Editing a minibinder against a Ruminococcus phage-related protein

A tryptophan in a loop stands out at this site on a phage-related protein from Ruminococcus, where it shares the surface with lysines, an arginine and several small side chains. The binder is a helical, 66-residue minibinder. All structures and binding outcomes here are computed, and none is measured.

Target: MEYLKFGDTEIAVPTTFTIDKKKIMSDNAGLSSTCKYVGDVKGLQTTLHIEWANLKPQKVAAINSYVLNVQDADFPVTYLDETFNMVTARFRAEGTTYEQWGWDKKRQLCKVLSLDLYAYSGTGEVT

Starting binder: PSPEEYERFLDEYQYVIDEMLLAGHQGDKRRVQEMFDEGKRIFKKYGQDDFLEDWEEILEIARRIN

Backbone model:
């Protein structure tokens, strides 16, 4: 699927894909009594919440090769953003969870894979 | 089933899972149903009817996406 890639790897189609964007504010906001609004924004955090159902082992391994890679803290993610543009940014993974079909080697499927990805960018914008 | 036959089943099923979910994301309800029916055909082909109940749950997910 061309709408979600980790690095150069096309990833299985998720059951859930959500984008969250949050301003990260500085702690020293409001020290000045000026009437002019000055930006105390340190940056912008983007969070992707992604869930998959019924992944075969090879598909789980492909995701794990990025999210569990001990050599790199982050990796490139290409996705369709909130304005319907294909964008690539570097994300780090936190909170990856796996729900198996139980200890049933016959099925060999990951019932649910749940993943949160985080990217941070500083803005410096004051206007 | 043989390991080779089961690998072929997983390959065919993974394709259909992806196509049904993609159709769900695109709002193509007709194709969601077509892929659901294809999954049922694959279960019969490989003697994997135990997956049917779960496949029905995934159908509901694909329908809810849009």
């Amino acid at each position: 699927m061309e709408y979600l890639k980790f690095g150069d790897t096309e990833i299985a189609v998720p059951t859930t894909f959500t984008i969250d964007k949050k301003k990260i504010m500085s702690d020293n906001a409001g020290l000045s009594s000026t009437c002019k609004y000055v930006g105390d924004v340190k940056g912008l955090q983007t969070t992707l919440h992604i869930e998959w159902a019924n992944l075969k082992p090879q598909k789980v391994a492909a995701i794990n090769s990025y999210v569990l890679n001990v050599q790199d803290a982050d990796f490139p993610v290409t996705y369709l953003d909130e304005t319907f543009n294909m964008v690539t940014a570097r994300f780090r993974a936190e909170g990856t969870t796996y729900e198996q079909w139980g200890w049933d080697k016959k099925r060999q499927l990951c019932k649910v894979l749940s993943l949160d990805l985080y990217a941070y960018s500083g803005t410096g914008e004051v206007t | 089933p043989s390991p080779e036959e089961y690998e072929r089943f997983l390959d065919e099923y993974q394709y259909v899972i992806d196509e049904m979910l993609l159709a769900g994301h695109q709002g193509d309800k007709r194709r969601v149903q077509e892929m659901f029916d294809e999954g049922k055909r694959i279960f019969k082909k490989y003697g994997q009817d135990d997956f049917l109940e779960d496949w029905e749950e995934i159908l509901e997910i694909a329908r809810r996406i849009n």

Each variant is made from the best design so far, called the parent. Edits are always in the binder, and target residues are marked as such.

1. In helix 1, D18 hydrogen-bonds to the backbone of target V13, and L21 rests on target V13 and T15. Would D18→W with L21→Y bind better or worse than the parent? Far worse, by prediction. No reliable bound arrangement emerges. The large rings may crowd this stretch, though neither edit can be blamed alone.

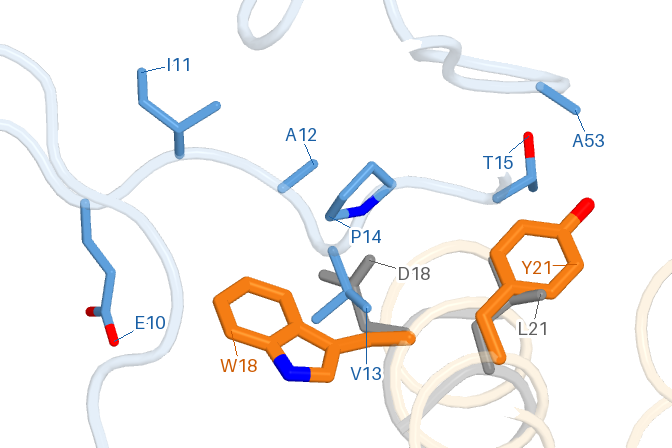
L21→Y and D18→W near target V13, P14 and T15, with old side chains gray, new ones orange and target residues blue. Each close-up shows one of several predicted models, with close polar atoms joined by dashes; the description keeps to bonds found in a majority of the models.

2. H25, in helix 1, hydrogen-bonds to the backbone of target P14. Where does H25→Y stand relative to the parent? Ahead in predicted binding, so it is carried forward. Tyrosine keeps the bond and also lies against target V13 and P14, whose nonpolar side chains probably suit its ring.

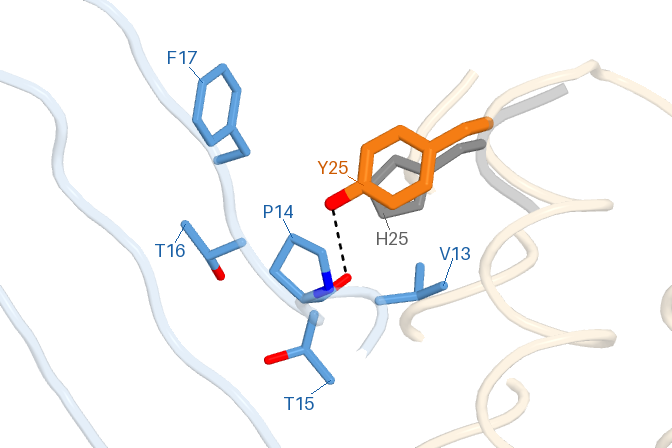
H25→Y beside target V13, P14 and T15.

3. L21 touches target V13 and T15, while F51 in helix 3 meets target W101, R107 and L109. Is L21→F with F51→V worth pursuing? No, it is predicted to bind far worse. Its placement becomes uncertain. Phenylalanine may overfill one spot, or valine may underfill the other.

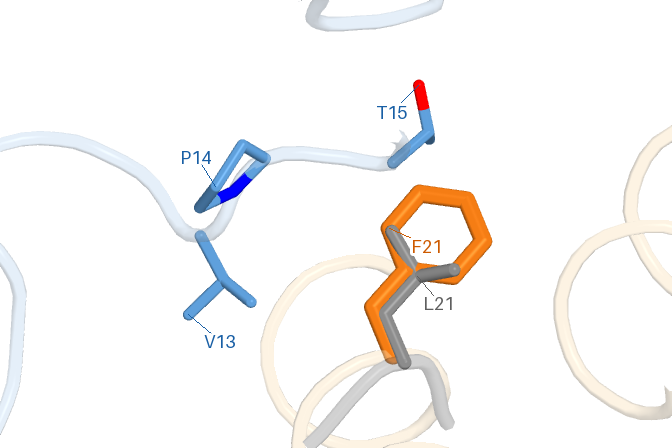
L21→F beside target V13, P14 and T15.

4. I65, at the end of helix 3, only grazes target T15. Does I65→W reduce affinity? Yes, it reduces computed affinity. Tryptophan sits more fully against target T15, so the contacts do not explain the loss.

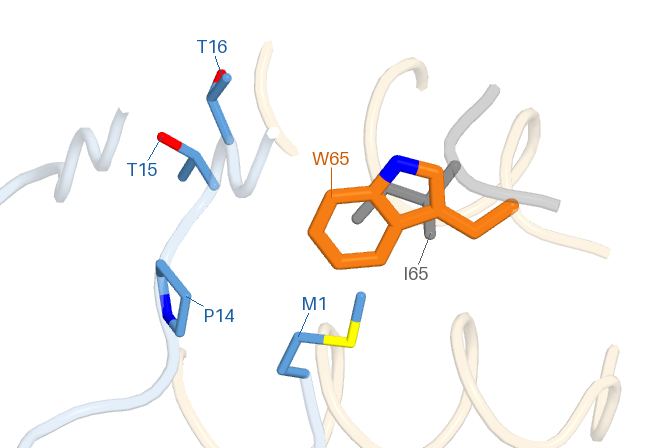
I65→W near target P14, T15 and T16.

5. Y25 covers target V13 and P14, and D50 in helix 3 forms a salt bridge with target R107. Would Y25→Q with D50→Q hurt the binder's grip? Yes, predicted binding weakens greatly. The variant has no dependable position on the target. Glutamine supplies neither a ring nor a charge, and either loss could matter.

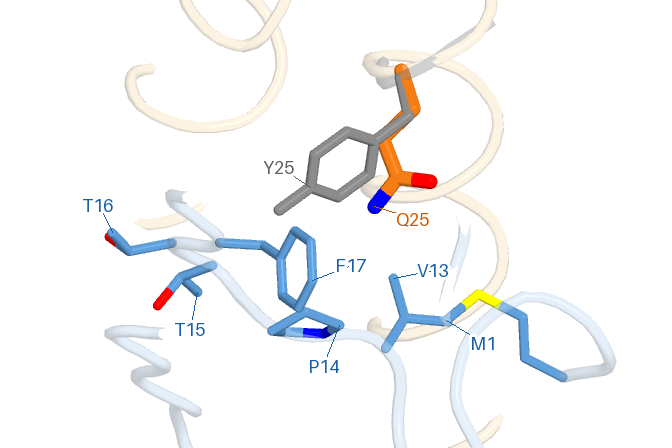
Y25→Q, laid onto the parent's pose, near target V13 and P14.

6. D18 bonds to the backbone of target V13, and I58 in helix 3 leans on target A53. Would D18→F with I58→V bind better or worse? Much worse, as modelled, with no convincing complex. Phenylalanine cannot make aspartate's hydrogen bond, and valine may fall short of target A53.

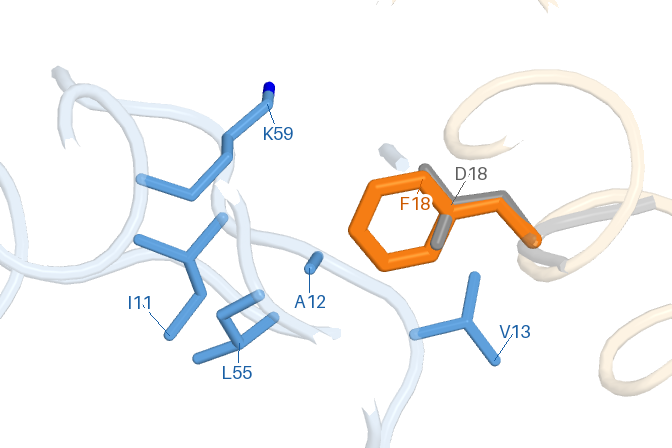
D18→F, laid onto the parent's pose, near target A12, V13 and K59.

7. Y13 in helix 1 and D54 in helix 3 both hydrogen-bond to target N54, and touch target L109 and W101 respectively. Where does Y13→F with D54→G stand? Behind the parent in predicted binding. The bonds to target N54 vanish, F13 still meets target L109, and G54 hardly reaches target W101. Binder Y6, D50 and I58 also lose contacts, suggesting that the original pair helps seat both helices.

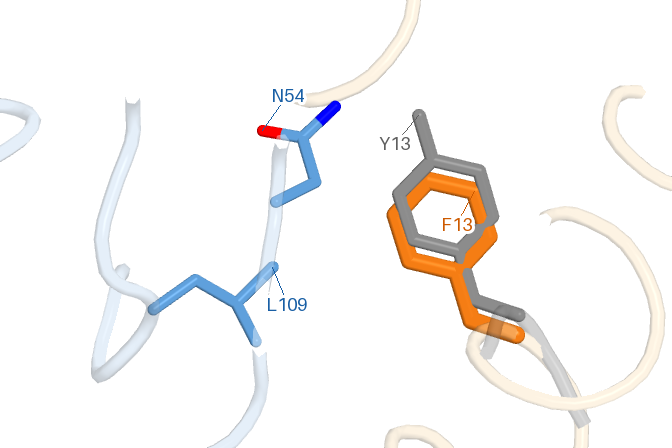
Y13→F beside target N54 and L109.

8. Y6 in helix 1 lies along target K106, R107 and Q108, bonding to that loop's backbone, while Y25 covers target V13 and P14. Is Y6→D with Y25→S worth pursuing? No, expected binding is far worse. No trustworthy pose remains, plausibly because both ends of helix 1 lose aromatic packing.

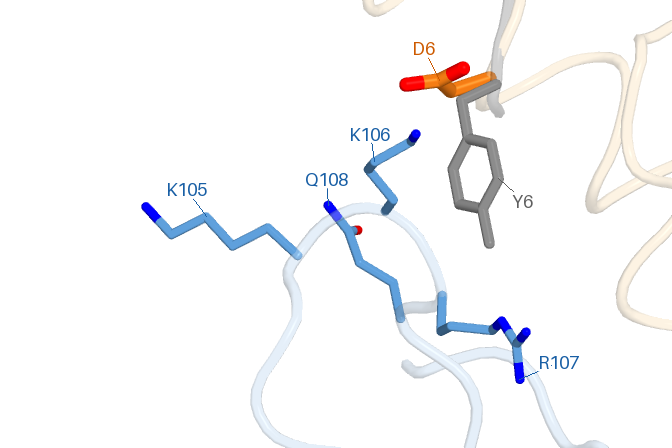
Y6→D, laid onto the parent's pose, near target K106, R107 and Q108.

9. Y25 rests on target V13 and P14, and I65 skims target T15. Does Y25→R with I65→M reduce affinity? Yes, predicted affinity falls. R25 keeps the backbone bond to target P14 but packs against target Y3 instead. M65 settles on target T15, and binder Q14 gains packing with target K56. Losing the ring may outweigh these gains.

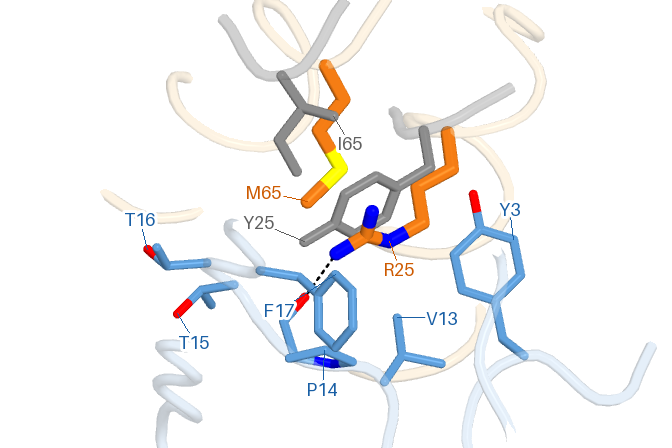
Y25→R and I65→M near target Y3, P14 and T15.

10. D18 touches target V13 and bonds to its backbone. Would D18→P hurt the grip? Yes, modelled binding weakens sharply, and the binder cannot be placed with confidence. Proline removes the bonding side chain and, lacking a backbone NH, probably distorts helix 1.

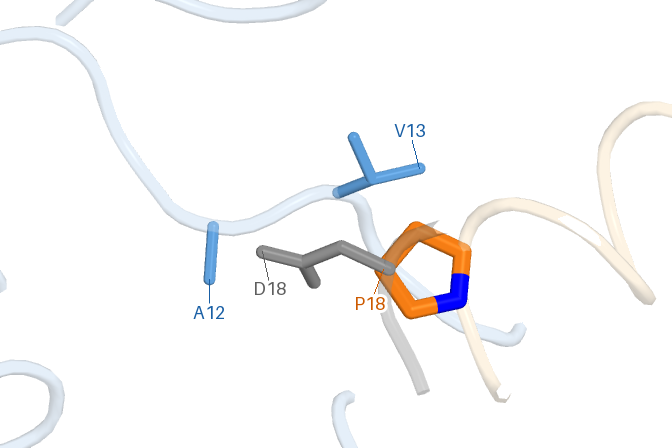
D18→P beside target A12 and V13.

11. E57 and L59 in helix 3 make no lasting contact with the target. Would E57→K with L59→Y bind better or worse? Neither: the prediction is about the same, and the parent stays. The new residues also stay out of the interface. Binder E7 gains a salt bridge to target K56 and binder Q14 a bond to the backbone of target N54, without evident benefit.

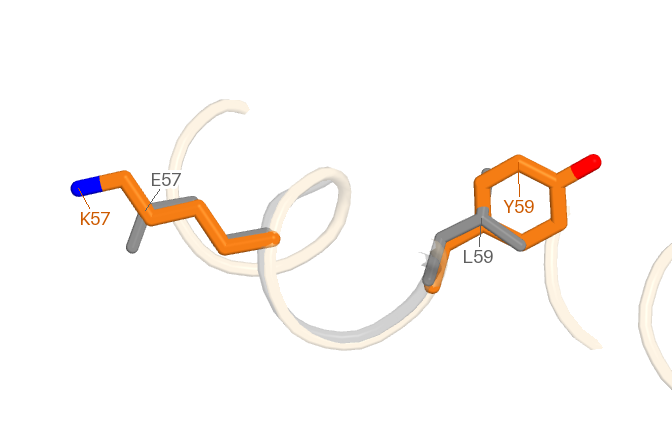
E57→K and L59→Y, with no target residue close enough to draw.

12. In helix 1, D11 forms a salt bridge with target K56, and L22 touches target M1. Where does D11→A with L22→Q stand? Far behind the parent in computed binding. A11 only brushes target K56, as Q22 does target M1 and V13. The lost charge pair, the weaker nonpolar packing or both are likely responsible.

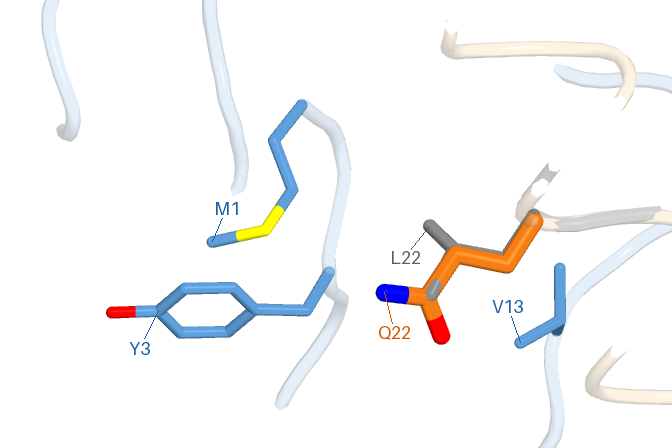
L22→Q near target M1, Y3 and V13.

13. D11 pairs with target K56, and I61 in helix 3 sits against target T15. Is D11→P with I61→L worth pursuing? No, it is predicted to bind far worse, with no clear docking position. Proline is the likelier culprit, since it removes a charge and tends to break helices, but leucine is not tested alone.

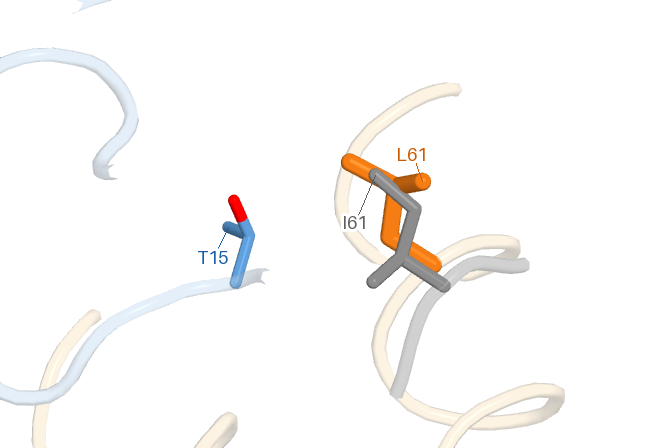
I61→L beside target T15.

14. Y6 bonds to the backbone of target K106 and R107, while I65 scarcely reaches target T15. Does Y6→W with I65→M reduce affinity? No, it raises predicted affinity, and both edits are kept. W6 lies on target R107 and Q108 and bonds to the latter's backbone, M65 meets target T15, and binder P1 and Q48 gain contacts with target R107. The broader ring may fit the loop better, or flexible methionine may add useful reach.

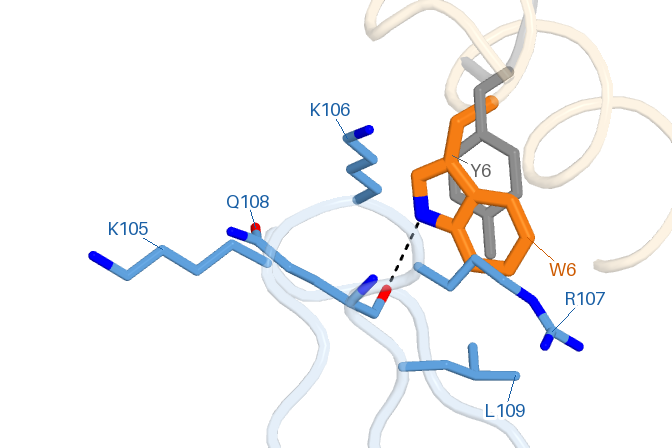
Y6→W beside target K106, R107 and Q108.

15. L59 has no steady partner, and M65 rests on target T15. Would L59→Y with M65→F hurt the grip? Yes, binding is expected to weaken. Y59 stays clear of the target, and F65 only grazes target P14 and T15. Since L59→Y was tolerated alongside E57→K, a poorly fitting ring at position 65 is the likelier cause.

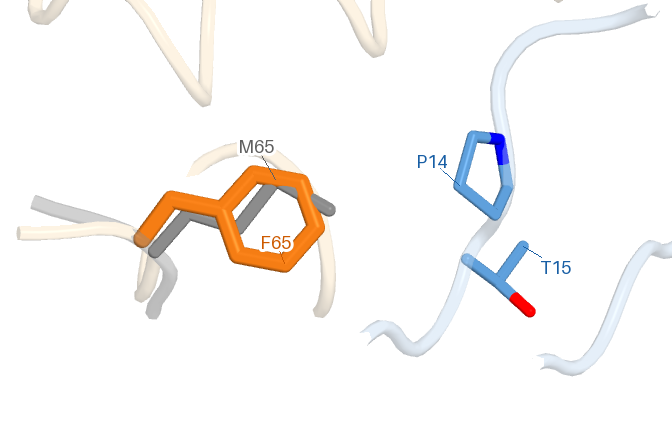
M65→F beside target P14 and T15.

16. In helix 1, E7 hydrogen-bonds to target Q58, while Q14 bonds to the backbone of target K56 and touches target K59. Would E7→D with Q14→D bind better or worse? Better, by prediction, and it becomes the parent. D7 has no steady contact, but D14 forms salt bridges with target K56 and K59, and binder D18 now pairs with target K59. Matching these lysines' charge probably helps, though the edits are not separated.

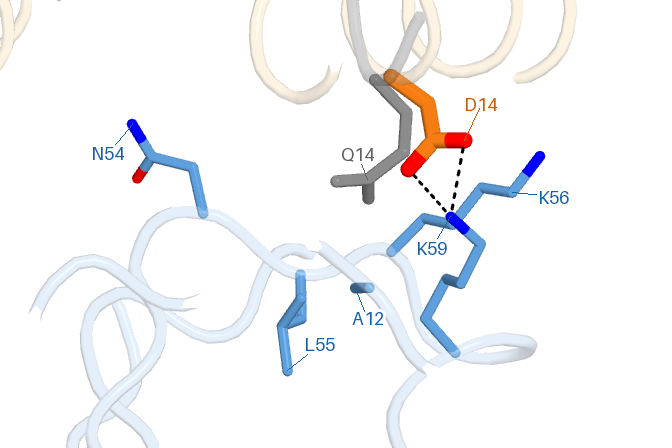
Q14→D near target N54, K56 and K59.

17. I58 meets target A53, and M65 meets target T15. Where does I58→Y with M65→Y stand? Far behind the parent in modelled binding, with no credible bound pose. Tyrosines may be too bulky to let helix 3 settle against these small target residues.

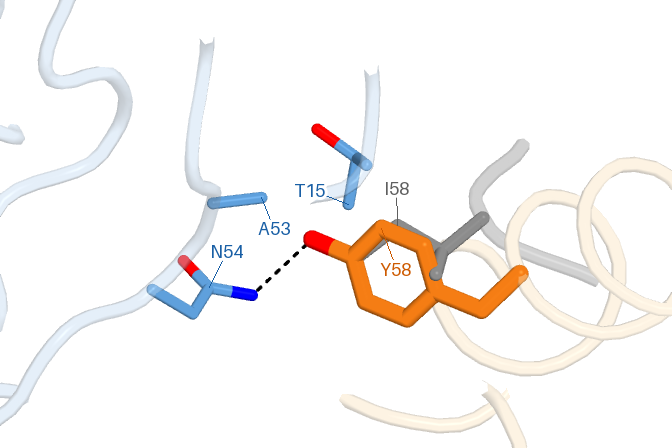
I58→Y near target T15, A53 and N54.

18. W6 lies on target R107 and Q108, and Y25 on target V13 and P14, each also bonding to the target's backbone. Is W6→Y with Y25→R worth pursuing? No, predicted binding is worse. Y6 touches only target Q108 and R25 only target V13, without those bonds. Binder P1 and Q48 let go of target R107, and new packing by binder L10 and Y13 on target L109 apparently does not compensate.

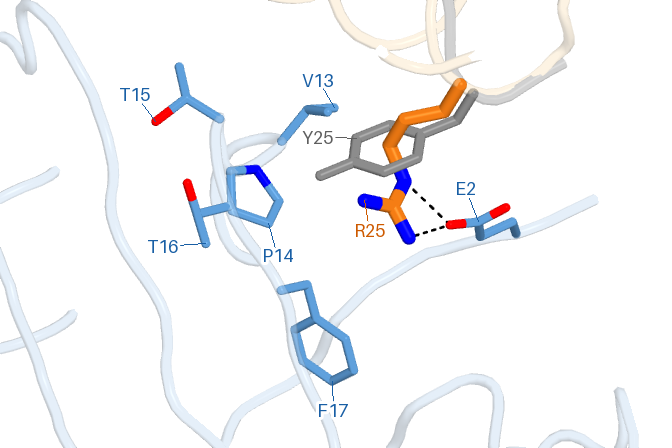
Y25→R beside target V13, P14 and T15.

19. I17 in helix 1 rests on target A53, while D54 bonds to target N54 and touches target W101. Does I17→K with D54→M reduce affinity? Yes, computed affinity drops steeply. K17 bonds to the backbone of target A53, and M54 lies against target N54 and W101. However, binder positions 13 and 54 no longer hydrogen-bond to target N54, nor does W6 to target Q108. The cost may come from those losses or from burying lysine's charge.

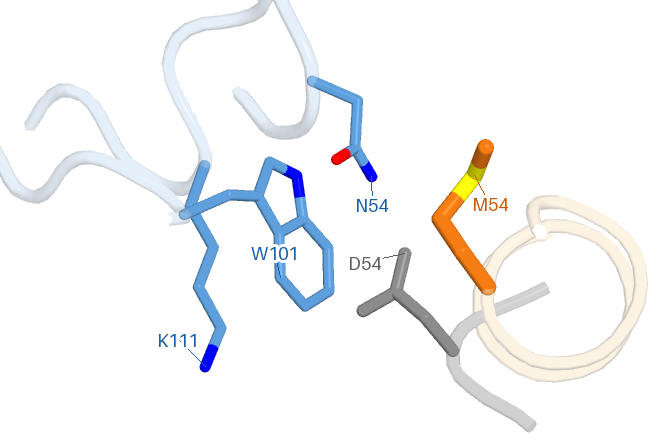
D54→M near target N54, W101 and K111.

The best design is variant 16, which carries Y6→W, E7→D, Q14→D, H25→Y and I65→M. It is predicted to bind far better than the start, with a confidently modelled interface.

Final binder: PSPEEWDRFLDEYDYVIDEMLLAGYQGDKRRVQEMFDEGKRIFKKYGQDDFLEDWEEILEIARRMN

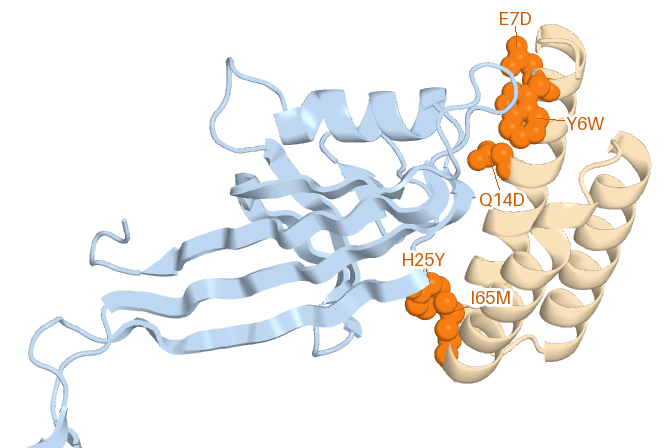
The final complex, with the target pale blue, the binder pale orange and side chains that differ from the start as orange spheres.

The predictions favor aromatic side chains that also hydrogen-bond to the target's backbone at both ends of helix 1: W6 at target R107 and Q108, and Y25 at target V13 and P14. Between them, they favor aspartates at 11, 14 and 18 facing target K56 and K59, with D18 also bonding to the backbone of target V13. Of the retained edits, only H25→Y is shown to help on its own.

They also favor keeping Y13 and D54 as polar partners for target N54, D50 opposite target R107, and F51 against target W101 and L109. Medium-sized nonpolar side chains appear to suit the rest: I17 and I58 at target A53, L22 at target M1 and Y3, and L21, I61 and M65 at target T15. Largely on the evidence of paired edits, the predictions disfavor rings at 18, 21, 58 and 65, prolines within helix 1, loss of the ring at 25, and removal of the partners for target N54 and K56.